The target is a DUF370 domain-containing protein from Clostridia.

Target sequence: MYLHIGNEMMVSLDELVMIIDMESSNYREATKEYLCYAAWDKRVVYVSDNTNNRSIIITKEKIFYSPISVDTLVKRAQM

Starting nanobody, numbered sequentially along the chain: QVQLQQSGGGLVQAGGSLRLSCAASGRNFKNDNNGWFRQAPGKEREFVGGISGDIDTITYADSVRGRFTISRDDAKATVYLQMNSLKPEDTAVYYCATGYWIGFGGGAETITIWGQGTQVTVSS

The predicted pose of the binder on its target:
Amino acid sequence: MYLHIGNEMMVSLDELVMIIDMESSNYREATKEYLCYAAWDKRVVYVSDNTNNRSIIITKEKIFYSPISVDTLVKRAQM
Amino acid sequence: QVQLQQSGGGLVQAGGSLRLSCAASGRNFKNDNNGWFRQAPGKEREFVGGISGDIDTITYADSVRGRFTISRDDAKATVYLQMNSLKPEDTAVYYCATGYWIGFGGGAETITIWGQGTQVTVSS
């Protein structure tokens, strides 16, 4: 079971840890720290160009910045 | 060709302050990730703090939170590390870094550029 996250990229639902709404911008402090560290640990994948990202998809191994909204991703994951 | 030039290190007594600078040539910092790291002799390089261009935030390691402040002057393409209330355990070579990507999706490449390093020595 896979979730389509844009640009023909997919993540396994079994690997999915969380999805963050970038449009809300109310990250918890621990989340901010985790994302900042991850950028330097080569675990970040940009699904499209970074000017229009709407969601952050955290999996066990990678963090994806995606242009697809959290609402759309949640609907896809529930199907 | 992106290069980072560091300055501002040196010797200071405990409780003192230093300001490190990291100036870029060949690139503006717009939307880049900016980081400060340090490495003491015999230890692994550790993250001190940084600016995330991805989520527009500044984060600090617990060991320096409240004592160090990161700022950026985009017009000068320079990132600063203001170090206050310095302790002997802050002694290290400090490195700045900028991170950005080229491309996207499966073809994306993350590029990291490091400064040359500057020694900070805090005497008791």

All structures and binding effects described here are computed, and would need experiments to confirm them.

## Gly107His

The template, meaning the best design so far, is at first the starting nanobody. Gly107His alters a CDR3 residue that has no lasting contact with the target. Built from the template, this mutant is predicted to be neither the stronger nor the weaker binder. The histidine finds no steady partner either, which probably explains the indifference, and the swap is not kept.

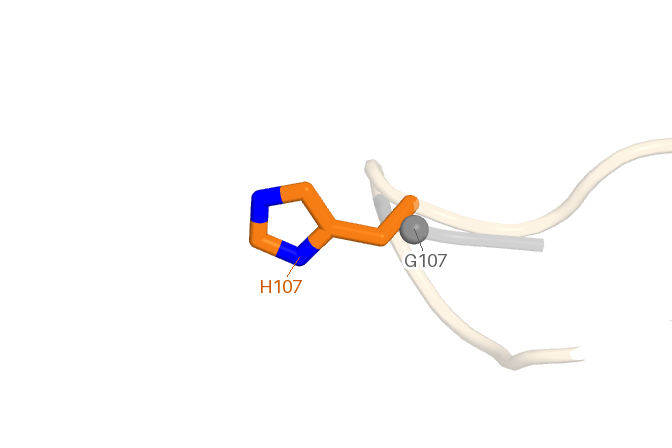
Gly107His is shown with no target residue near enough to draw; in close-ups the old side chain is gray, the new one orange and the target's residues blue. Only one of the repeated predictions is pictured each time, with dashes for its possible hydrogen bonds; the text goes by what most predictions agree on, which may be fewer bonds.

## Gly35Leu and Ala97Tyr

Gly35Leu in CDR1 and Ala97Tyr in CDR3 enlarge two small residues beside the target's Trp40, which Gly35 grazes and Ala97 rests against. Predicted binding shows a large loss relative to the template. No reliable bound arrangement emerges. The small residues may leave room for the tryptophan ring, though either swap could be responsible.

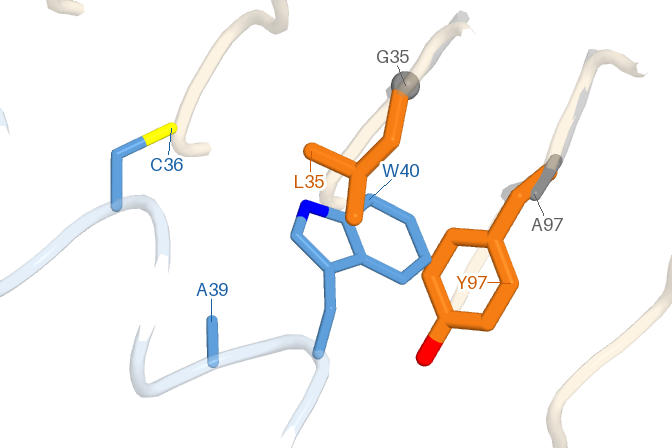
Gly35Leu and Ala97Tyr are overlaid on the template's pose, beside target Cys36, Ala39 and Trp40.

## Asn31Gln and Gly105Tyr

Asn31Gln lengthens a CDR1 residue that brushes the target's Asn50. Gly105Tyr replaces a CDR3 glycine whose backbone hydrogen-bonds to that of the target's Tyr46. Against the template, the pair is computed to bind far more weakly. The complex is too uncertain to assign contacts. Glycine permits backbone angles that other residues resist, so tyrosine may distort the loop, but its effect is not isolated.

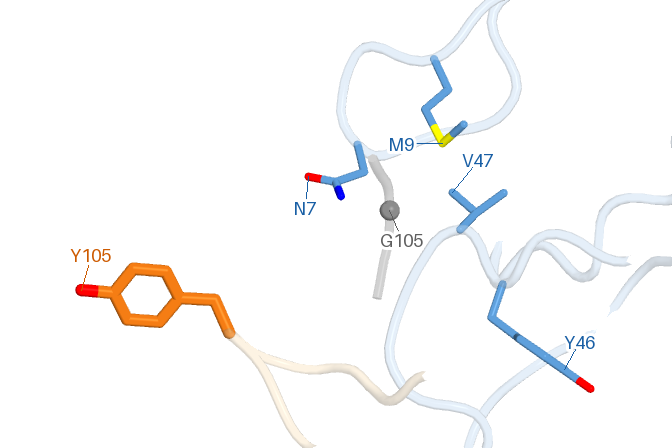
Gly105Tyr is overlaid on the template's pose, near target Asn7, Met9, Tyr46 and Val47.

## Asn31Asp and Gly105Ser

Asn31Asp and Gly105Ser revisit the same positions, the first skimming the target's Asn50 and the second bonded to its Tyr46 backbone. The mutant is predicted to be a much weaker binder than the template. Again it has no dependable placement. If position 105 is the cause, even a small side chain is too much in this template, although Asp31 could contribute.

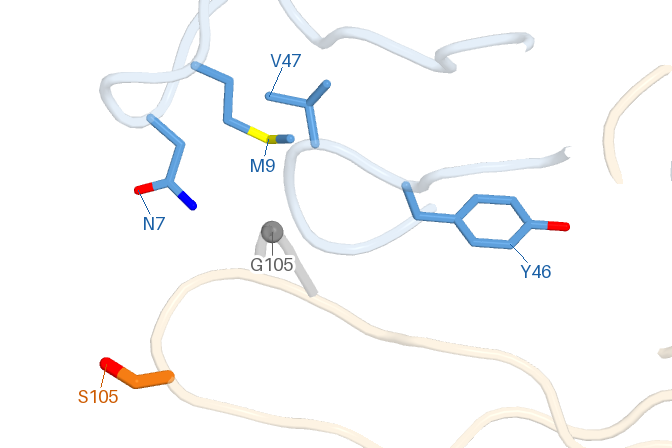
Gly105Ser is superimposed on the template's pose, with target Asn7, Met9, Tyr46 and Val47.

## Asn34Gln and Thr59Lys

Asn34Gln changes a CDR1 residue at the fringe of the target's Trp40, and Thr59Lys a CDR2 residue lying against its helical Glu33 and Cys36. In modelled binding, the result is a large loss relative to the template. No trustworthy complex forms. Lysine might in principle pair with the glutamate, but may be too long for the space threonine fills; the glutamine could equally be at fault.

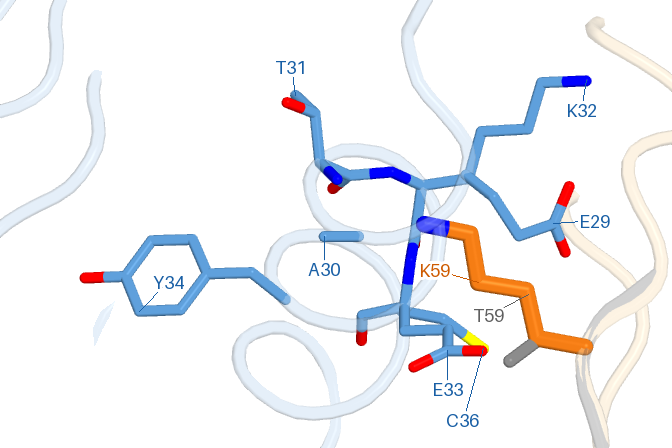
Thr59Lys is overlaid on the template's pose, beside target residues including Glu29, Lys32, Glu33 and Cys36.

## Asn33Lys and Gly105Leu

Asn33Lys replaces a CDR1 residue that leans on the target's Trp40, while Gly105Leu replaces the backbone partner of its Tyr46. Set against the template, predicted binding is far weaker. The new contacts cannot be read with confidence. Every mutant lacking Gly105 has fared this way, suggesting that this loop needs the glycine, though each carries a second swap.

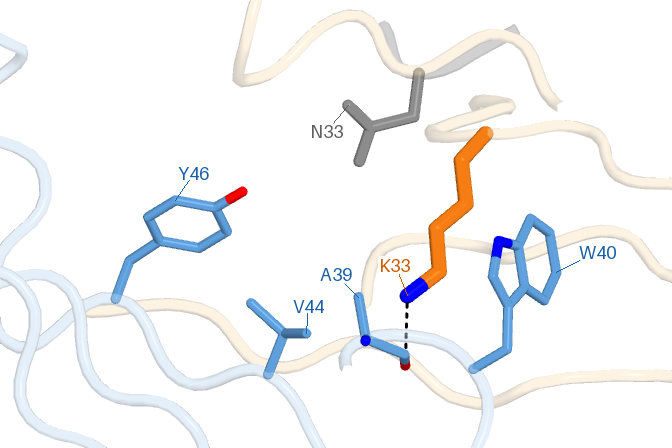
Asn33Lys is shown with target Ala39, Trp40, Val44 and Tyr46.

## Asn31Asp and Gly99Arg

Asn31Asp is now paired with Gly99Arg in CDR3. The old residues only graze the target, at Asn50 and Trp40 respectively. The mutant is expected to bind about as well as the template, which stays. Asp31 has no steady partner, while Arg99 lies against the target's Ala39 and Trp40 and hydrogen-bonds to its backbone at Ala39 and Lys42. Losses elsewhere, including binder Thr112 on Trp40, may offset these gains. The apparent tolerance of Asp31 also points to Gly105Ser as the earlier liability.

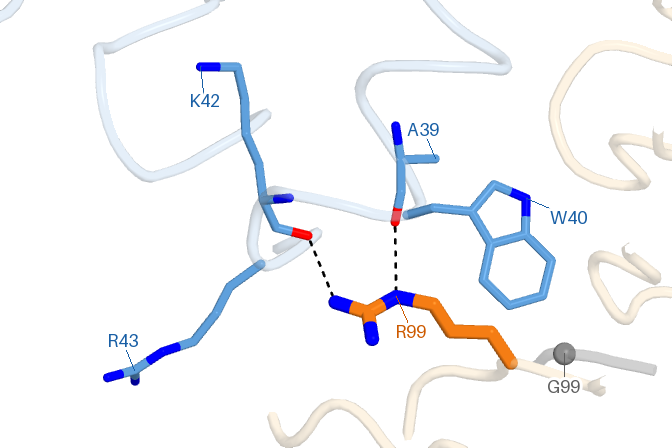
Gly99Arg is shown with target Ala39, Trp40, Lys42 and Arg43.

## Gly99Phe

Gly99Phe alone puts an aromatic ring where glycine just reaches the target's Trp40. The computed result for binding is a large loss relative to the template. No convincing pose is found. Because the long arginine is accommodated here, size alone is an unlikely explanation; a broad, rigid ring may be unable to fit around the tryptophan as a flexible chain can.

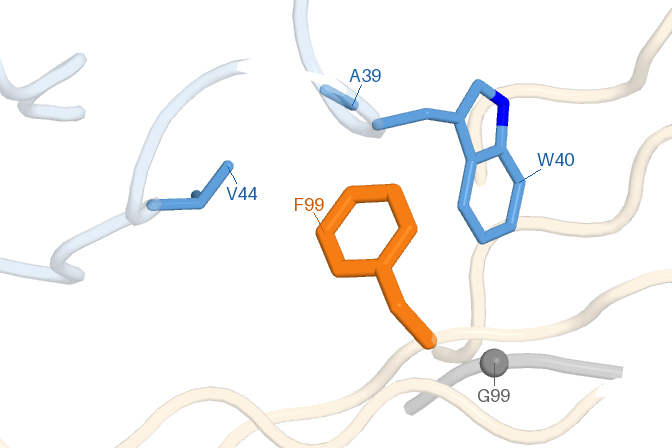
Gly99Phe is shown beside target Ala39, Trp40 and Val44.

## Ile55Val

Ile55Val trims a carbon from a CDR2 residue nestled against the target's Tyr27, Lys32 and Leu35. Mutant and template are equivalent in predicted binding, so isoleucine stays. Valine loses Tyr27 but holds the others, and binder Thr57 gains a hydrogen bond to target Glu29. A smaller branched hydrophobe appears sufficient in this setting.

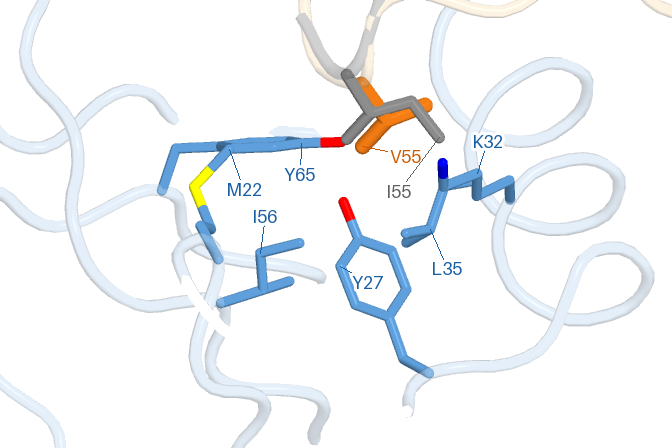
Ile55Val is shown among target residues including Tyr27, Lys32, Leu35 and Tyr65.

## Thr98Ala and Gly106Arg

Thr98Ala and Gly106Arg alter CDR3 residues in glancing contact with the target's Trp40 and Met9, respectively. The mutant is modelled as neither stronger nor weaker than the template and is set aside. Ala98 still skims Trp40, and Arg106 only brushes target Glu8 and Met9. No salt bridge appears, so a nearby opposite charge seems to offer little by itself.

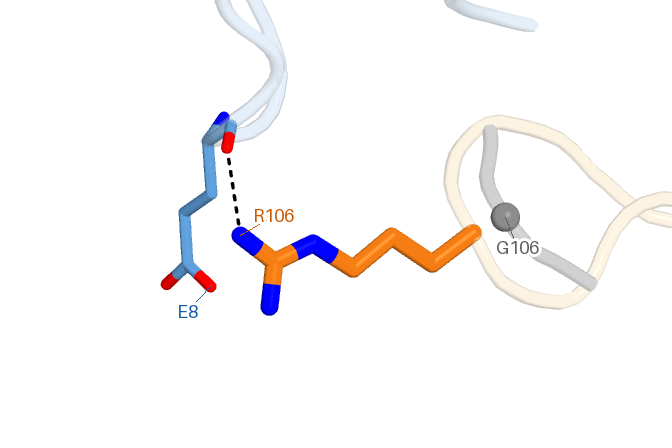
Gly106Arg is shown near target Glu8.

## Gly99Leu and Thr110Ser

Gly99Leu and Thr110Ser change CDR3 residues that lightly touch the target's Trp40 and Val44, respectively. Predicted binding shows a gain over the template, and this mutant becomes the new template.

Leu99 settles against Trp40, while binder Asn33 loosens its contact there. Ser110 lies against Val44, pairs with it backbone to backbone, and also hydrogen-bonds to that backbone through its side chain. Leucine plausibly covers the tryptophan without phenylalanine's rigidity, and unbranched serine may let the loop approach the target strand. Neither swap is tested alone, so the credit belongs to the pair.

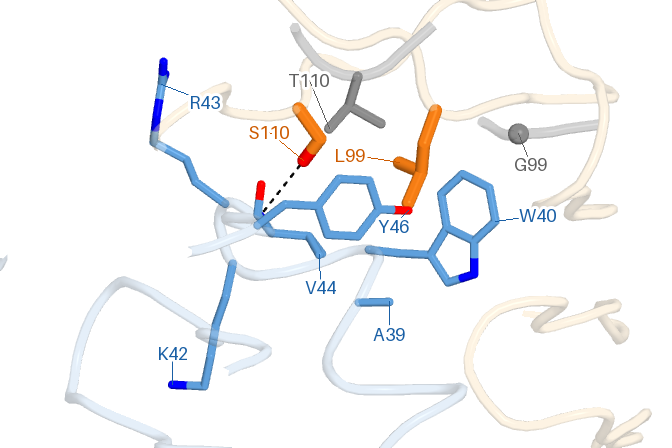
Gly99Leu and Thr110Ser are shown with target residues including Ala39, Trp40, Val44 and Tyr46.

## Ser52Met

Ser52Met lengthens a CDR2 residue that rests on the target's Cys36. Compared with the new template, computed binding is equivalent, and the swap is dropped. Methionine reaches target Leu35 as well as Cys36, but the nanobody shifts: its Phe47 leaves Trp40, and its Ile55 trades Lys32 and Leu35 for Tyr27. Packing seems to be redistributed with no net benefit.

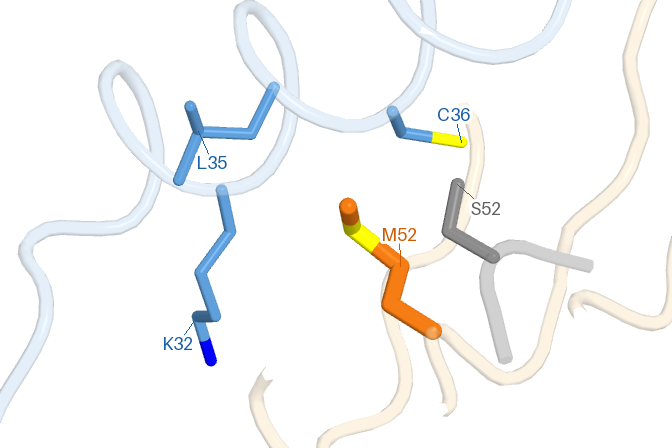
Ser52Met is shown with target Lys32, Leu35 and Cys36.

## Thr57Val

Thr57Val exchanges a hydroxyl for a methyl in a CDR2 residue lying along the target's Lys32. The mutant is predicted to bind no more or less strongly than the template, which is retained. Valine keeps Lys32 and adds target Tyr27. The pose again moves, taking binder Phe47 off target Trp40 and onto Cys36, so gains and losses may cancel.

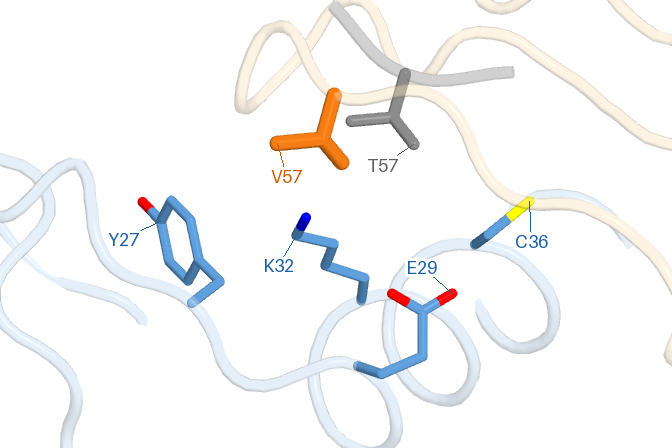
Thr57Val is shown with target Tyr27, Glu29, Lys32 and Cys36.

## Asn33Asp and Asn34Lys

Asn33Asp and Asn34Lys put opposite charges on CDR1 neighbours. Both asparagines graze the target's Trp40, and Asn33 also its Tyr46. For modelled binding, the result is a large loss relative to the template. Asp33 presses on Trp40 and Lys34 stays marginal, but binder Phe47 loses Trp40 and binder Asp54 no longer packs against target Tyr46 and Tyr65. Stripping water from charges near an aromatic ring may be costly, though the two swaps cannot be separated.

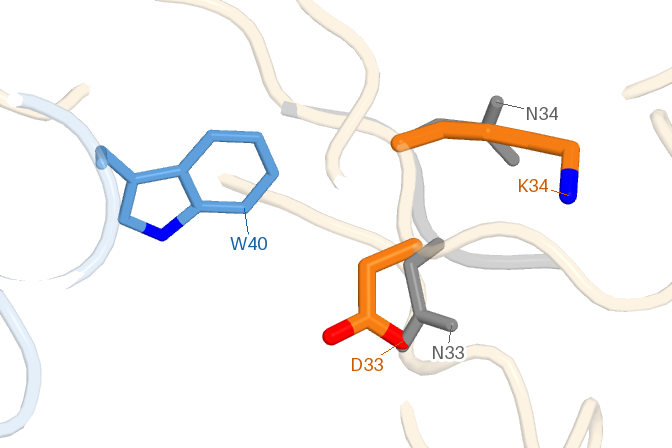
Asn33Asp and Asn34Lys are shown by target Trp40, with the template overlaid on the mutant's pose.

## Ser52Asp

Ser52Asp introduces a short acidic side chain where serine meets the target's Cys36. Against the template, the mutant is predicted to be stronger, and it takes over as template. Aspartate touches the same cysteine, and no contacts change elsewhere, so the contacts do not explain the gain.

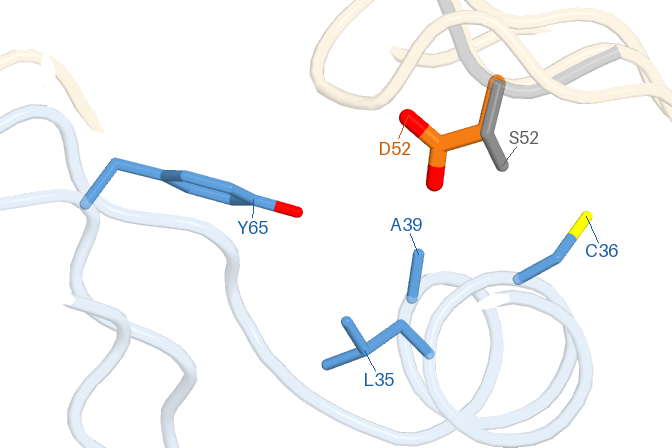
Ser52Asp is shown with target Leu35, Cys36, Ala39 and Tyr65.

## Trp101Arg

Trp101Arg replaces a CDR3 ring that lies across the target's Val44 and Tyr46. The mutant is expected to be neither stronger nor weaker than the template and is not adopted. Arginine retains only Tyr46; binder Ser110 loses its packing against Val44, while Leu99 picks up target Ala39. The arginine's long chain and flat tip may stand in for part of the ring.

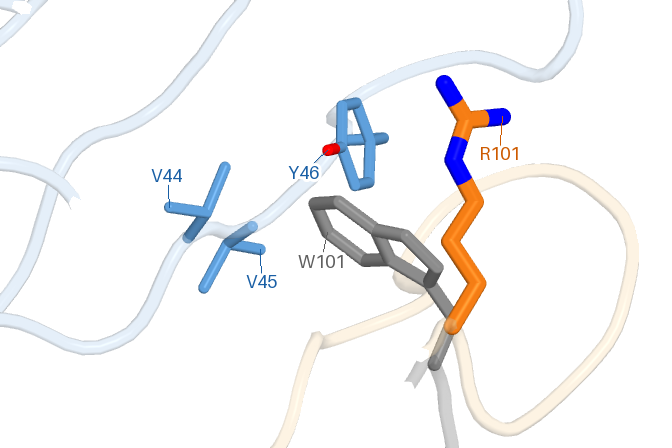
Trp101Arg is shown with target Val44, Val45 and Tyr46.

## Ile55Glu

Ile55Glu puts a charge where isoleucine now sits among the target's Tyr27, Lys32, Leu35 and Tyr65. Computed binding shows a loss relative to the template. Glutamate makes no lasting contact, even with the lysine. The nanobody moves, its Asp54 losing the hydrogen bond to target Tyr46 and its Phe47 leaving Trp40, although its Arg45 gains a salt bridge to target Asp41. The largely nonpolar patch probably suits a carboxylate poorly.

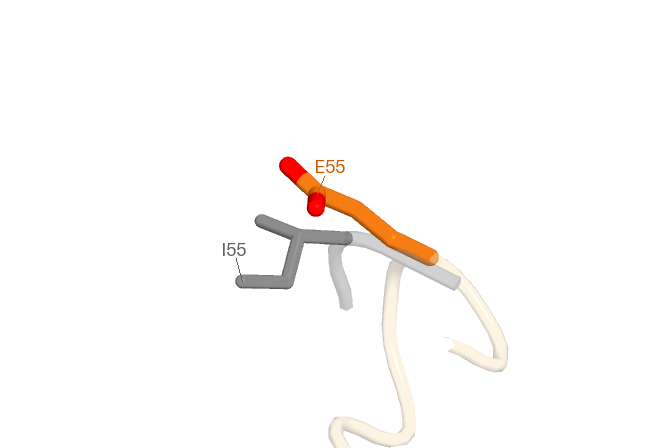
Ile55Glu is shown with the template overlaid on the mutant's pose and no target residue within drawing range.

## Asn33Ile

Asn33Ile makes a CDR1 residue at the edge of the target's Trp40 hydrophobic. Beside the template, it is equivalent in predicted binding and is not carried forward. Isoleucine fits against Trp40 and binder Trp101 hydrogen-bonds to the target's Val44 backbone, but binder Asp52 leaves Cys36. More cover may add little to a tryptophan that is already well surrounded.

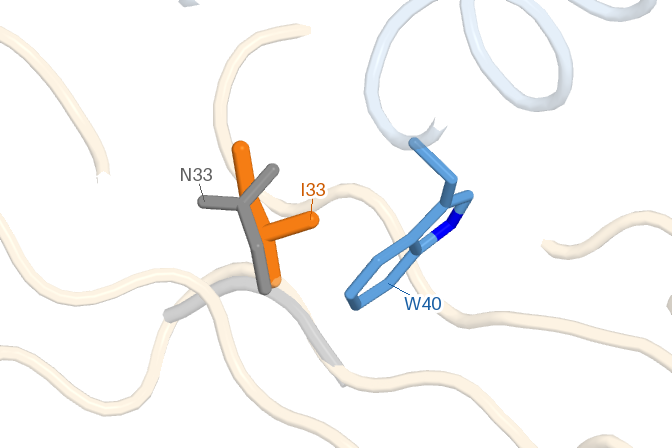
Asn33Ile is shown beside target Trp40.

## Ile55Val and Ala108Tyr

Ile55Val returns together with Ala108Tyr in CDR3. Ile55 touches the target's Tyr27, Lys32, Leu35 and Tyr65, and Ala108 pairs with the backbone of its Tyr46. The mutant is predicted to be a weaker binder than the template.

Tyr108 keeps the backbone bond and adds packing against Tyr46, but Val55 has no steady contact, and the nanobody shifts much as with Ile55Glu. Valine was tolerated earlier, so the tyrosine may be displacing CDR2. That test used a different template, however, and valine may share the blame here.

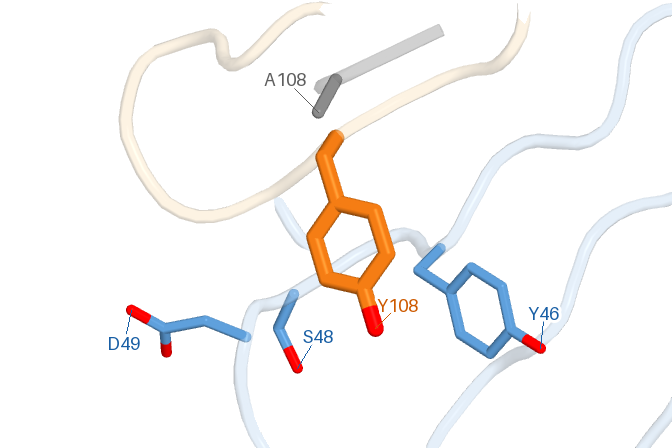
Ala108Tyr is shown with target Tyr46, Ser48 and Asp49.

## The resulting design

The best design carries Ser52Asp, Gly99Leu and Thr110Ser. It is predicted to bind far better than the starting nanobody, and its interface is modelled with moderate confidence.

Final sequence: QVQLQQSGGGLVQAGGSLRLSCAASGRNFKNDNNGWFRQAPGKEREFVGGIDGDIDTITYADSVRGRFTISRDDAKATVYLQMNSLKPEDTAVYYCATLYWIGFGGGAESITIWGQGTQVTVSS

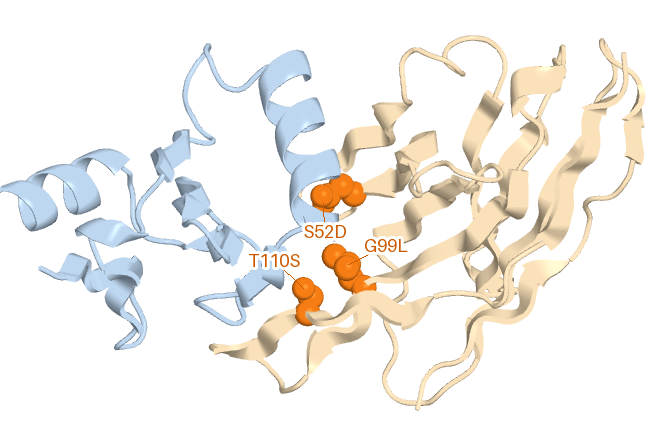
The whole complex is shown with the target pale blue, the binder pale orange and the side chains changed by Ser52Asp, Gly99Leu and Thr110Ser as orange spheres.

The predictions favor a binder that surrounds the target's Trp40 without crowding it. Framework Phe37 and Phe47 supply aromatic surfaces, and CDR3 adds a small Ala97, an aliphatic Leu99 and Thr112.

Along the target strand, they favor backbone pairing: binder Gly107 and Ala108 bond to Tyr46, as Gly105 does in the starting design, and the small, polar Ser110 bonds to Val44. Binder Glu109 forms salt bridges with target Arg43 and Lys62, and either tryptophan or arginine at binder position 101 can cover Tyr46.

In CDR2, they favor a branched hydrophobe at 55 for the patch around target Leu35, aspartate at 52 beside target Cys36, and an intact hydrogen bond from Asp54 to target Tyr46. Binder Thr57 and Thr59 lie along the target helix, whose Glu33 pairs with framework Arg65.

The clearest things to avoid in the binder are phenylalanine at 99 and glutamate at 55. Paired swaps also caution against replacing Gly105, enlarging 35 and 97 together, charging 33 and 34 together, and combining Asn34Gln with Thr59Lys or Ile55Val with Ala108Tyr. In these models, an added contact is worth little when it pulls the binder away from those it already has.